Side-chain edits in a minibinder designed against a protein-tyrosine-phosphatase

The target was a protein-tyrosine-phosphatase from Actinomycetes, or possibly one domain of it.

Target sequence: MIHVTFVCTGNICRSPMAERIFAEHVRREGLGDRVRVTSAGTHGYHVGDGADPRTDKVLEAAGYPTGHRAAQVGDDHLSADLVVPLDTGHDRILARLGVPAERRRLLRSFDPRADGDSVPDPYYGDVTDFELVRDQIEAAVPGLLDWVREN

Starting binder sequence: GERFRRILRRFIDGYEDNRDRMDPRRREQAEQLVEFIRSGDKTPEEVLRFIQENDPEEFEKVKQSERYRGYGLGNDPELQVKAYFKHLLPQ

Co-folded model of the target and the binder:
Amino acid sequence: MIHVTFVCTGNICRSPMAERIFAEHVRREGLGDRVRVTSAGTHGYHVGDGADPRTDKVLEAAGYPTGHRAAQVGDDHLSADLVVPLDTGHDRILARLGVPAERRRLLRSFDPRADGDSVPDPYYGDVTDFELVRDQIEAAVPGLLDWVREN
Amino acid sequence: GERFRRILRRFIDGYEDNRDRMDPRRREQAEQLVEFIRSGDKTPEEVLRFIQENDPEEFEKVKQSERYRGYGLGNDPELQVKAYFKHLLPQ
């Protein structure tokens, strides 16, 4: 089973959204028996908490499941076949934690039309910032699906 | 106590790991708070007072936020400080 994990800082905004969106597309494509999707935060401030209510709102509005519980990145996540940081800061921390470059790919690198490397932190914004994050994640889904089909 | 010292250490570690990606205003506020915490052994009440005196607008946002109102912060200084720390750091 291929393990893909998404990593941001707190695991309440960006990486739970990426997990839920990608897991749903994995299911829709009939890949659920072959691909395991998780997410975690580089830091454990929110361990055990639910996702940000705005994360849940934009997921629900697009028909994606909710119910995420925040986790801090650990050995299970660090050993994933693909570790997907949401921004360059997350990528730097994962490198420091020992994840080799060949297993780390920025989320937006899977979107050939992306105009930048990073998904911005929406926490200090409003619902429209969370909608932008959802759109950026959705734009990366075809590339992520191609990756799991080829590996 | 020992639990609160762990909360303070987690905040400092989070700041040090993320300072380059913080909004400049929030980075400066976090830096002042880290300096205050490092200046001696602090109680939850002392840290909360520092927050209220130096960052009242952001602290009010924490108290009004949908995320933290539902968790019942009450009048517990330790929970209020912890919620503020979570709010101040990048997510």

All structures and binding outcomes described here were computed, and none was measured experimentally.

Introducing glycine 14 to histidine and glutamine 91 to valine into the binder left its predicted affinity about the same, and the starting design remained the running best. The binder's terminal Gln91 had hydrogen-bonded to the target's Thr9, Gly10, His46 and Asp121 and rested against Ile12 and Tyr123. Valine kept only the Gly10 backbone bond and the Tyr123 contact, while the binder's His14 merely grazed the target. The pose also changed, so the tie did not show that the lost bonds were dispensable.

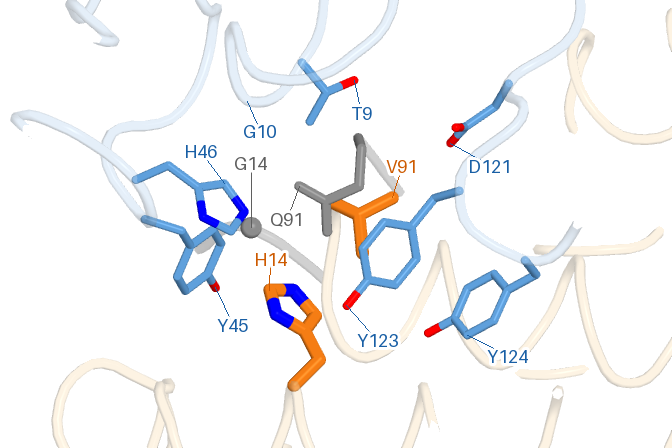
Glutamine 91 to valine and glycine 14 to histidine near target Thr9, Gly10, His46 and Tyr123, with old side chains gray, new ones orange and target residues blue. Dashes in these pictures mark polar contacts in a single prediction; some don't hold up in repeat predictions, and the text doesn't count them.

With leucine 88 to phenylalanine and glutamine 91 to asparagine applied, predicted binding was greatly reduced. The backbone of binder Leu88 had hydrogen-bonded to target Tyr124, but the variant could not be placed reliably on the target. A bulkier ring or a shorter terminal amide may have unsettled the binder's C-terminal end.

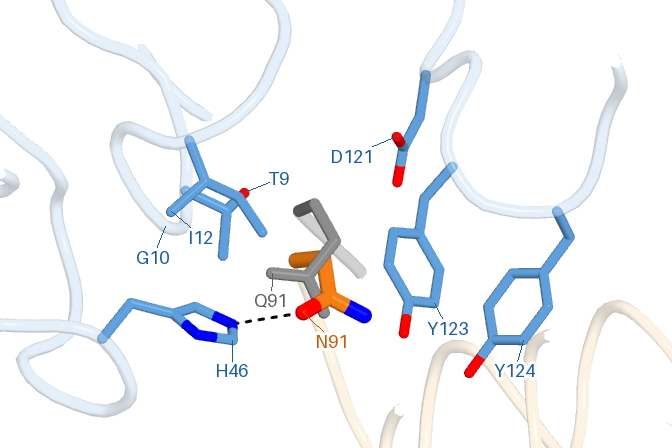
Glutamine 91 to asparagine, with target Thr9, Gly10, Ile12, His46 and Asp121.

The variant with aspartate 17 to histidine and asparagine 18 to serine was dropped, as it was predicted to bind worse. Asp17, in the binder's first helix, had formed a salt bridge with target Arg96 and a hydrogen bond with His43. Histidine, lacking the negative charge, only brushed His43. Serine gave up the marginal contacts of binder Asn18, and binder Lys86 lost its bond to the target's Tyr45 backbone. Removal of the carboxylate seemed the likeliest cause.

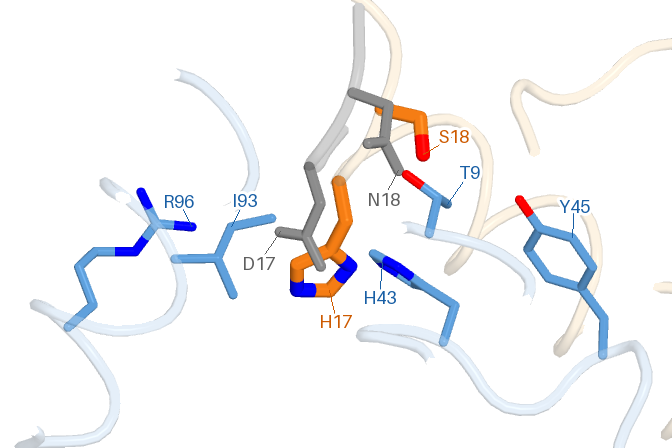
Aspartate 17 to histidine and asparagine 18 to serine, with target His43, Ile93 and Arg96.

The variant with arginine 10 to leucine and arginine 21 to methionine probably bound better, according to the prediction, and became the running best. In the binder's first helix, Leu10 gave up the arginine's contact with target Tyr45. In the following loop, Met21 still lay against target Asp87 and Gly89, but lost the Asp87 salt bridge and the Thr9 hydrogen bond. Binder Arg67 also left target Ile12 and His46, and binder Lys86 lost its Tyr45 backbone bond. Methionine did remove a positive charge near target Arg14, but the contacts otherwise offered little explanation for the gain.

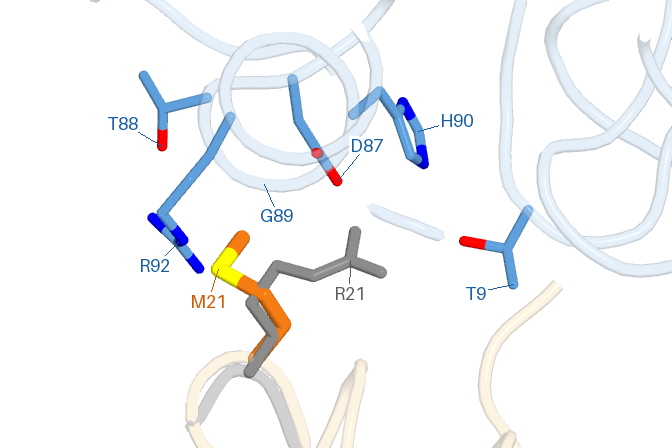
Arginine 21 to methionine, with target Thr9, Asp87 and Gly89.

Predicted binding strength for the variant with aspartate 13 to threonine and glutamate 66 to arginine seemed level with the running best, and neither edit was retained. Binder residue 13 only skimmed target His43 in either form. Glu66, in the binder's fifth helix, had leaned on target Pro53, whereas arginine found no lasting partner, suggesting that this contact contributed little.

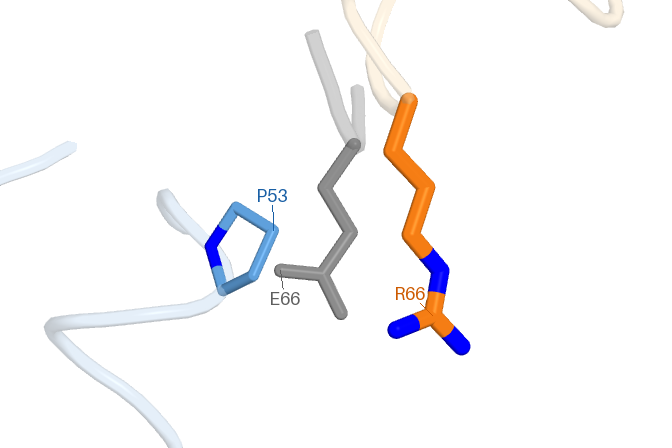
Glutamate 66 to arginine, with target Pro53.

Introducing methionine 21 to leucine and arginine 26 to glutamine lowered the predicted affinity. The shorter, branched leucine lost methionine's contact with target Asp87 and scarcely reached Gly89. Gln26, in the binder's second helix, lay against target Tyr124 as arginine had. Binder Arg67 regained target Ile12 and His46 without rescuing the variant. Reach at position 21 may have mattered, although the lost charge at 26 could also have contributed.

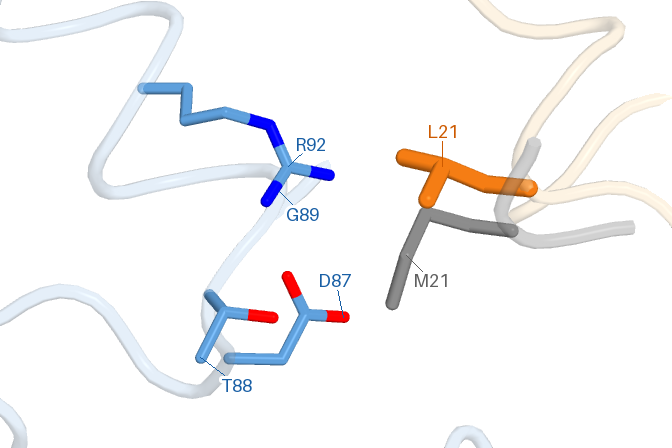
Methionine 21 to leucine, with target Asp87 and Gly89.

With methionine 21 to arginine and phenylalanine 85 to isoleucine applied, modelled binding was enhanced, and this variant became the running best, with Leu10 carried forward. The restored binder Arg21 again formed a salt bridge with target Asp87 and a hydrogen bond with Thr9, despite the nearby positive charge of target Arg14. Residue 85, in the binder's sixth helix, had no persistent target contact before or after. The recovered polar bonds or an indirect effect of isoleucine could each have helped.

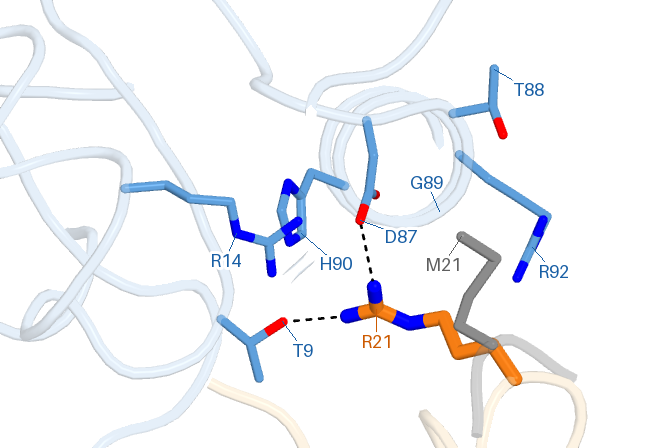
Methionine 21 to arginine, with target Thr9, Arg14 and Asp87.

The variant with serine 65 to arginine and glutamine 91 to histidine was rejected, with much weaker predicted binding. Binder Arg65 reached from a loop to make a new hydrogen bond with target Tyr123. Binder His91 kept the bonds to target Gly10, His46 and Asp121 and added contact with Tyr124, but lost Thr9 and Ile12. In the binder's fifth helix, Glu66 left target Pro53, and Arg67 lost its hydrogen bonds to the backbone of target Gly50 and Ala51. The new contacts apparently did not compensate.

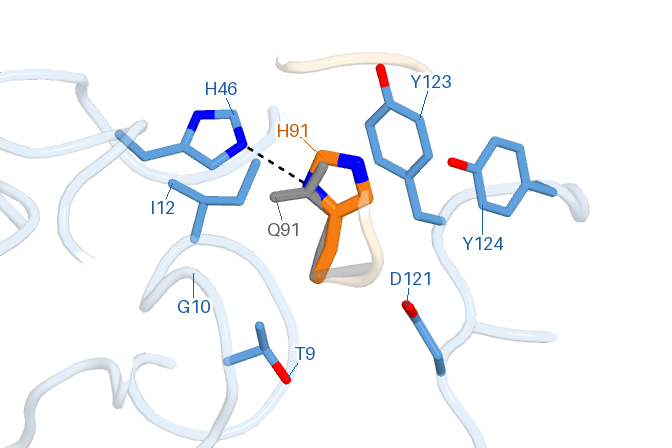
Glutamine 91 to histidine, with target Thr9, Ile12, His46, Tyr123 and Tyr124.

The variant with tyrosine 68 to glutamate and glutamine 91 to histidine was predicted to bind far worse. Binder residue 68 did not engage the target in either form, and His91 this time kept glutamine's hydrogen bonds, though not its contact with target Ile12. Binder Arg69 replaced Glu66 against target Pro53, and binder Arg67 again lost its backbone partners, which suggested that the fifth helix had shifted.

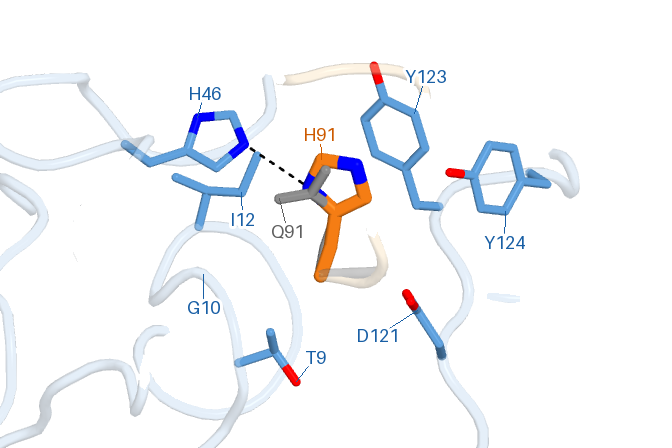
Glutamine 91 to histidine, with target Thr9, Gly10, Ile12, His46 and Asp121.

Computed binding strength for the variant with arginine 25 to glutamate and serine 65 to arginine was far lower than for the running best. Binder residue 25 stayed clear of the target, while binder Arg65 came close to target Arg54, a potentially repulsive pairing. Binder Arg69 again displaced Glu66 at target Pro53, and binder Arg67 let go of target Gly50 and Ala51. These losses could therefore occur with the binder's Gln91 intact.

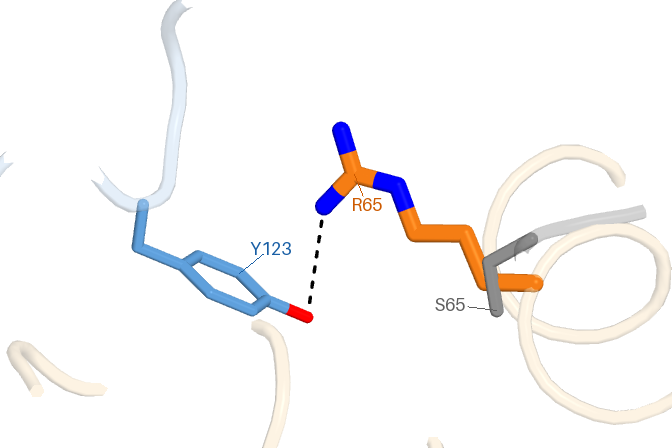
Serine 65 to arginine, with target Tyr123.

Introducing leucine 10 to glutamate and glycine 72 to aspartate lowered the predicted affinity. Binder Leu10 had lightly touched target Tyr45, and glutamate made similarly faint contact with Gly44 and Tyr45. Binder residue 72, in a loop, remained off the interface. The contacts did not explain the decline, though replacing glycine may have restricted the loop.

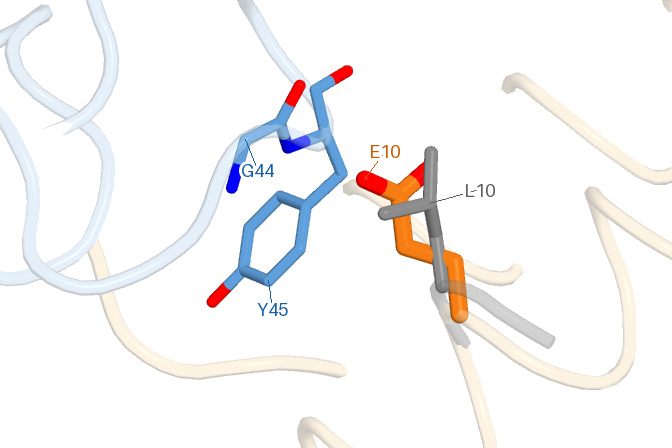
Leucine 10 to glutamate, with target Gly44 and Tyr45.

With glutamate 35 to alanine and tyrosine 68 to glutamate applied, binding was predicted to be reduced. Neither binder position held a target contact before or after. Yet binder Arg69 once more took over target Pro53 from Glu66, and binder Arg67 lost its bonds to target Gly50 and Ala51. The recurrence suggested that Tyr68 helped position the fifth helix from within the binder.

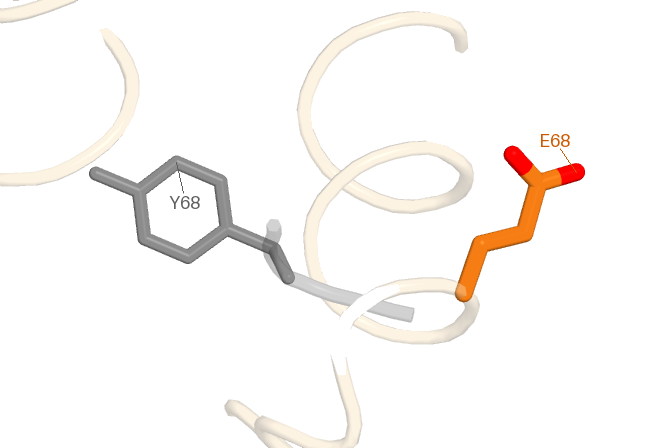
Tyrosine 68 to glutamate, with the old binder overlaid on the new pose and no target residue near enough to draw.

The variant with arginine 67 to isoleucine and histidine 87 to lysine was discarded, its predicted binding being far poorer. Binder Arg67 had paired with target Asp49 and bonded to the Gly50 and Ala51 backbone, which a hydrocarbon side chain cannot do. His87, in the binder's sixth helix, had nestled against target Tyr123 and Tyr124 and hydrogen-bonded to both. No dependable complex emerged, and the loss could not be divided between the edits.

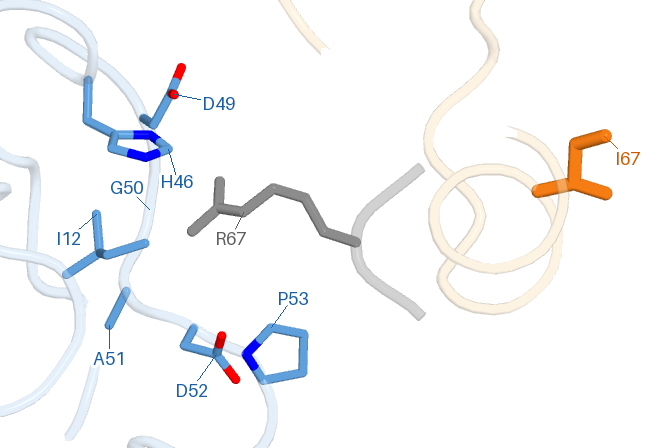
Arginine 67 to isoleucine, with the variant overlaid on the earlier design's pose beside target Asp49, Gly50 and Ala51.

The variant with serine 65 to arginine and tyrosine 68 to glutamate probably bound worse, as modelled. Binder Arg65 hydrogen-bonded to target Tyr123 but also approached the like charge of target Arg54, while binder Glu68 found no partner. Binder Glu66 and Arg67 again lost target Pro53, Gly50 and Ala51. Every variant carrying either edit shared these losses, although neither edit was tested alone.

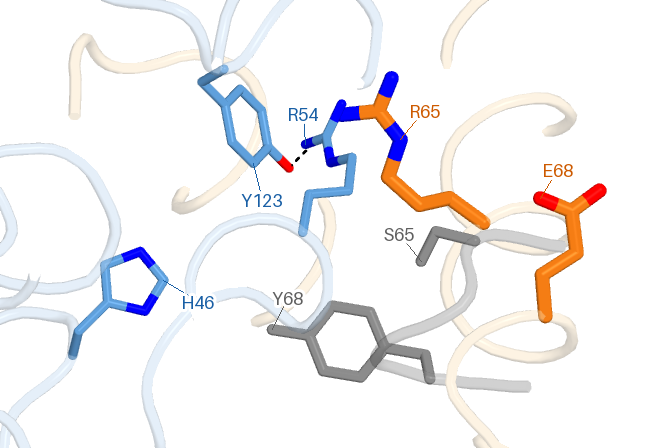
Serine 65 to arginine and tyrosine 68 to glutamate, with target His46, Arg54 and Tyr123.

Predicted binding strength for the variant with histidine 87 to asparagine and proline 90 to phenylalanine fell far below that of the running best, and its placement on the target was uncertain. Asparagine removed the ring that had lain against target Tyr123 and Tyr124. The backbone of binder Pro90 had hydrogen-bonded to target Tyr45, and proline's rigidity may have held the tail in shape. Either change could have been responsible.

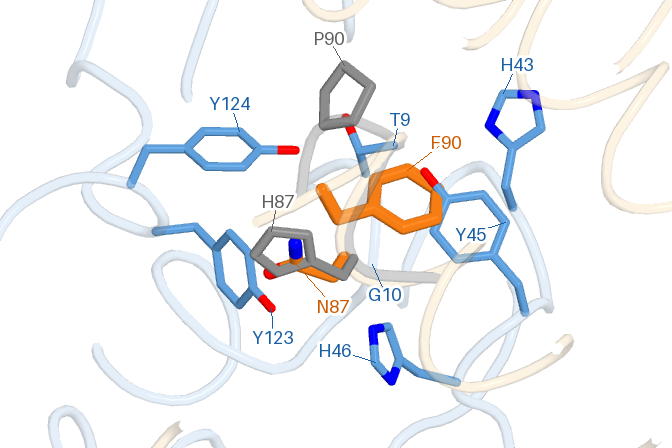
Proline 90 to phenylalanine and histidine 87 to asparagine, with the variant overlaid on the earlier design's pose beside target Tyr45, Tyr123 and Tyr124.

Introducing arginine 67 to glutamine and leucine 89 to glutamine sharply lowered the predicted affinity. The neutral, shorter binder Gln67 rested on target Pro53 and made none of arginine's bonds to Asp49, Gly50 or Ala51. Binder Gln89 preserved leucine's contact with target Tyr45 and its backbone bond to Tyr124, and binder Lys86 regained its Tyr45 backbone bond. The contacts thus pointed to position 67 as the likelier cause.

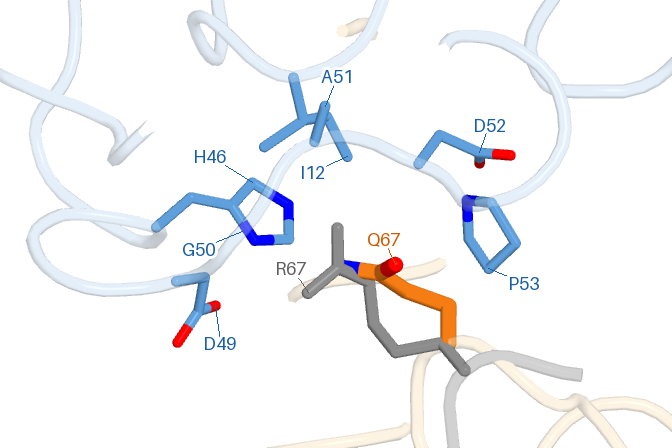
Arginine 67 to glutamine, with target Asp49, Gly50, Ala51 and Pro53.

With arginine 67 to glutamate and leucine 89 to phenylalanine applied, computed binding was greatly reduced and the pose changed. Binder Phe89 kept the contacts with target Tyr45 and Tyr124, but binder Glu67 disengaged. A carboxylate would be expected to repel target Asp49 and could not donate hydrogen bonds to the neighboring backbone.

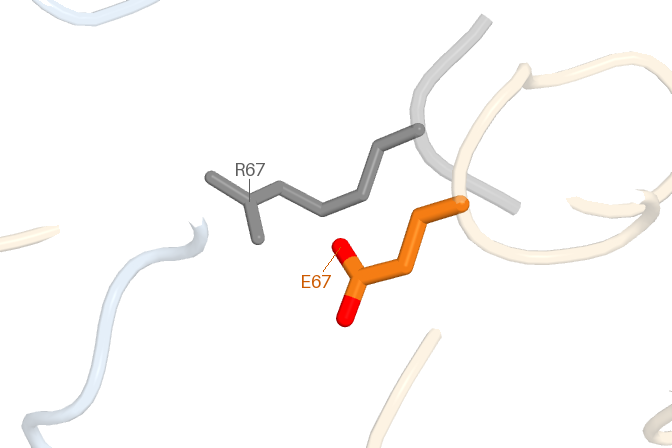
Arginine 67 to glutamate, with the old binder overlaid on the new pose and no target residue near enough to draw.

The best design overall came from the seventh variant and was predicted, with a confidently modelled interface, to bind far better than the start. It differed only by arginine 10 to leucine and phenylalanine 85 to isoleucine. Neither was tested alone or made a firm target contact, so their benefit may have been indirect.

Final binder sequence: GERFRRILRLFIDGYEDNRDRMDPRRREQAEQLVEFIRSGDKTPEEVLRFIQENDPEEFEKVKQSERYRGYGLGNDPELQVKAYIKHLLPQ

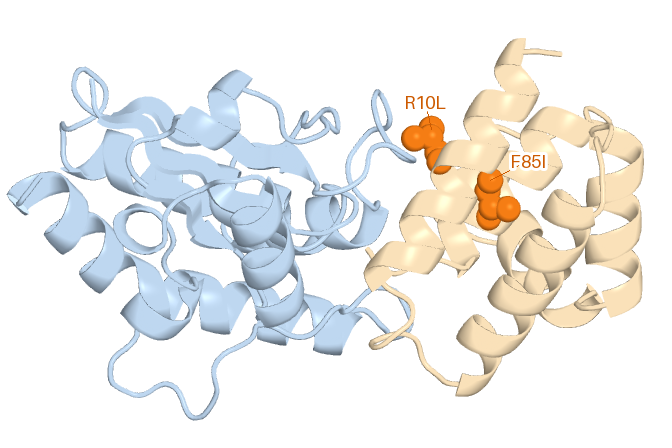
The whole final complex, with the target pale blue, the binder pale orange and side chains that differ from the start as orange spheres.

Within the limits of paired edits, the predictions favored a binder with arginine at 67, supplying charge and hydrogen-bond donors to target Asp49, Gly50 and Ala51, and Lys86 also pairing with Asp49. They favored a carboxylate at binder position 17 for target His43 and Arg96, and a long side chain at 21 near target Asp87, where the best design used arginine and methionine also served. At the binder's C-terminal end, they favored the polar ring of His87 against target Tyr123 and Tyr124, Leu88 to Pro90 providing backbone bonds to target Tyr124 and Tyr45, and Gln91 reaching target Thr9, Gly10, Ile12, His46 and Asp121. Valine at 91 was tolerated in a different pose, whereas variants with asparagine or histidine there fared much worse. The predictions disfavored replacing binder Arg67 or His87, and placing arginine at 65 or glutamate at 68, edits that repeatedly accompanied the loss of Arg67's bonds to the target backbone.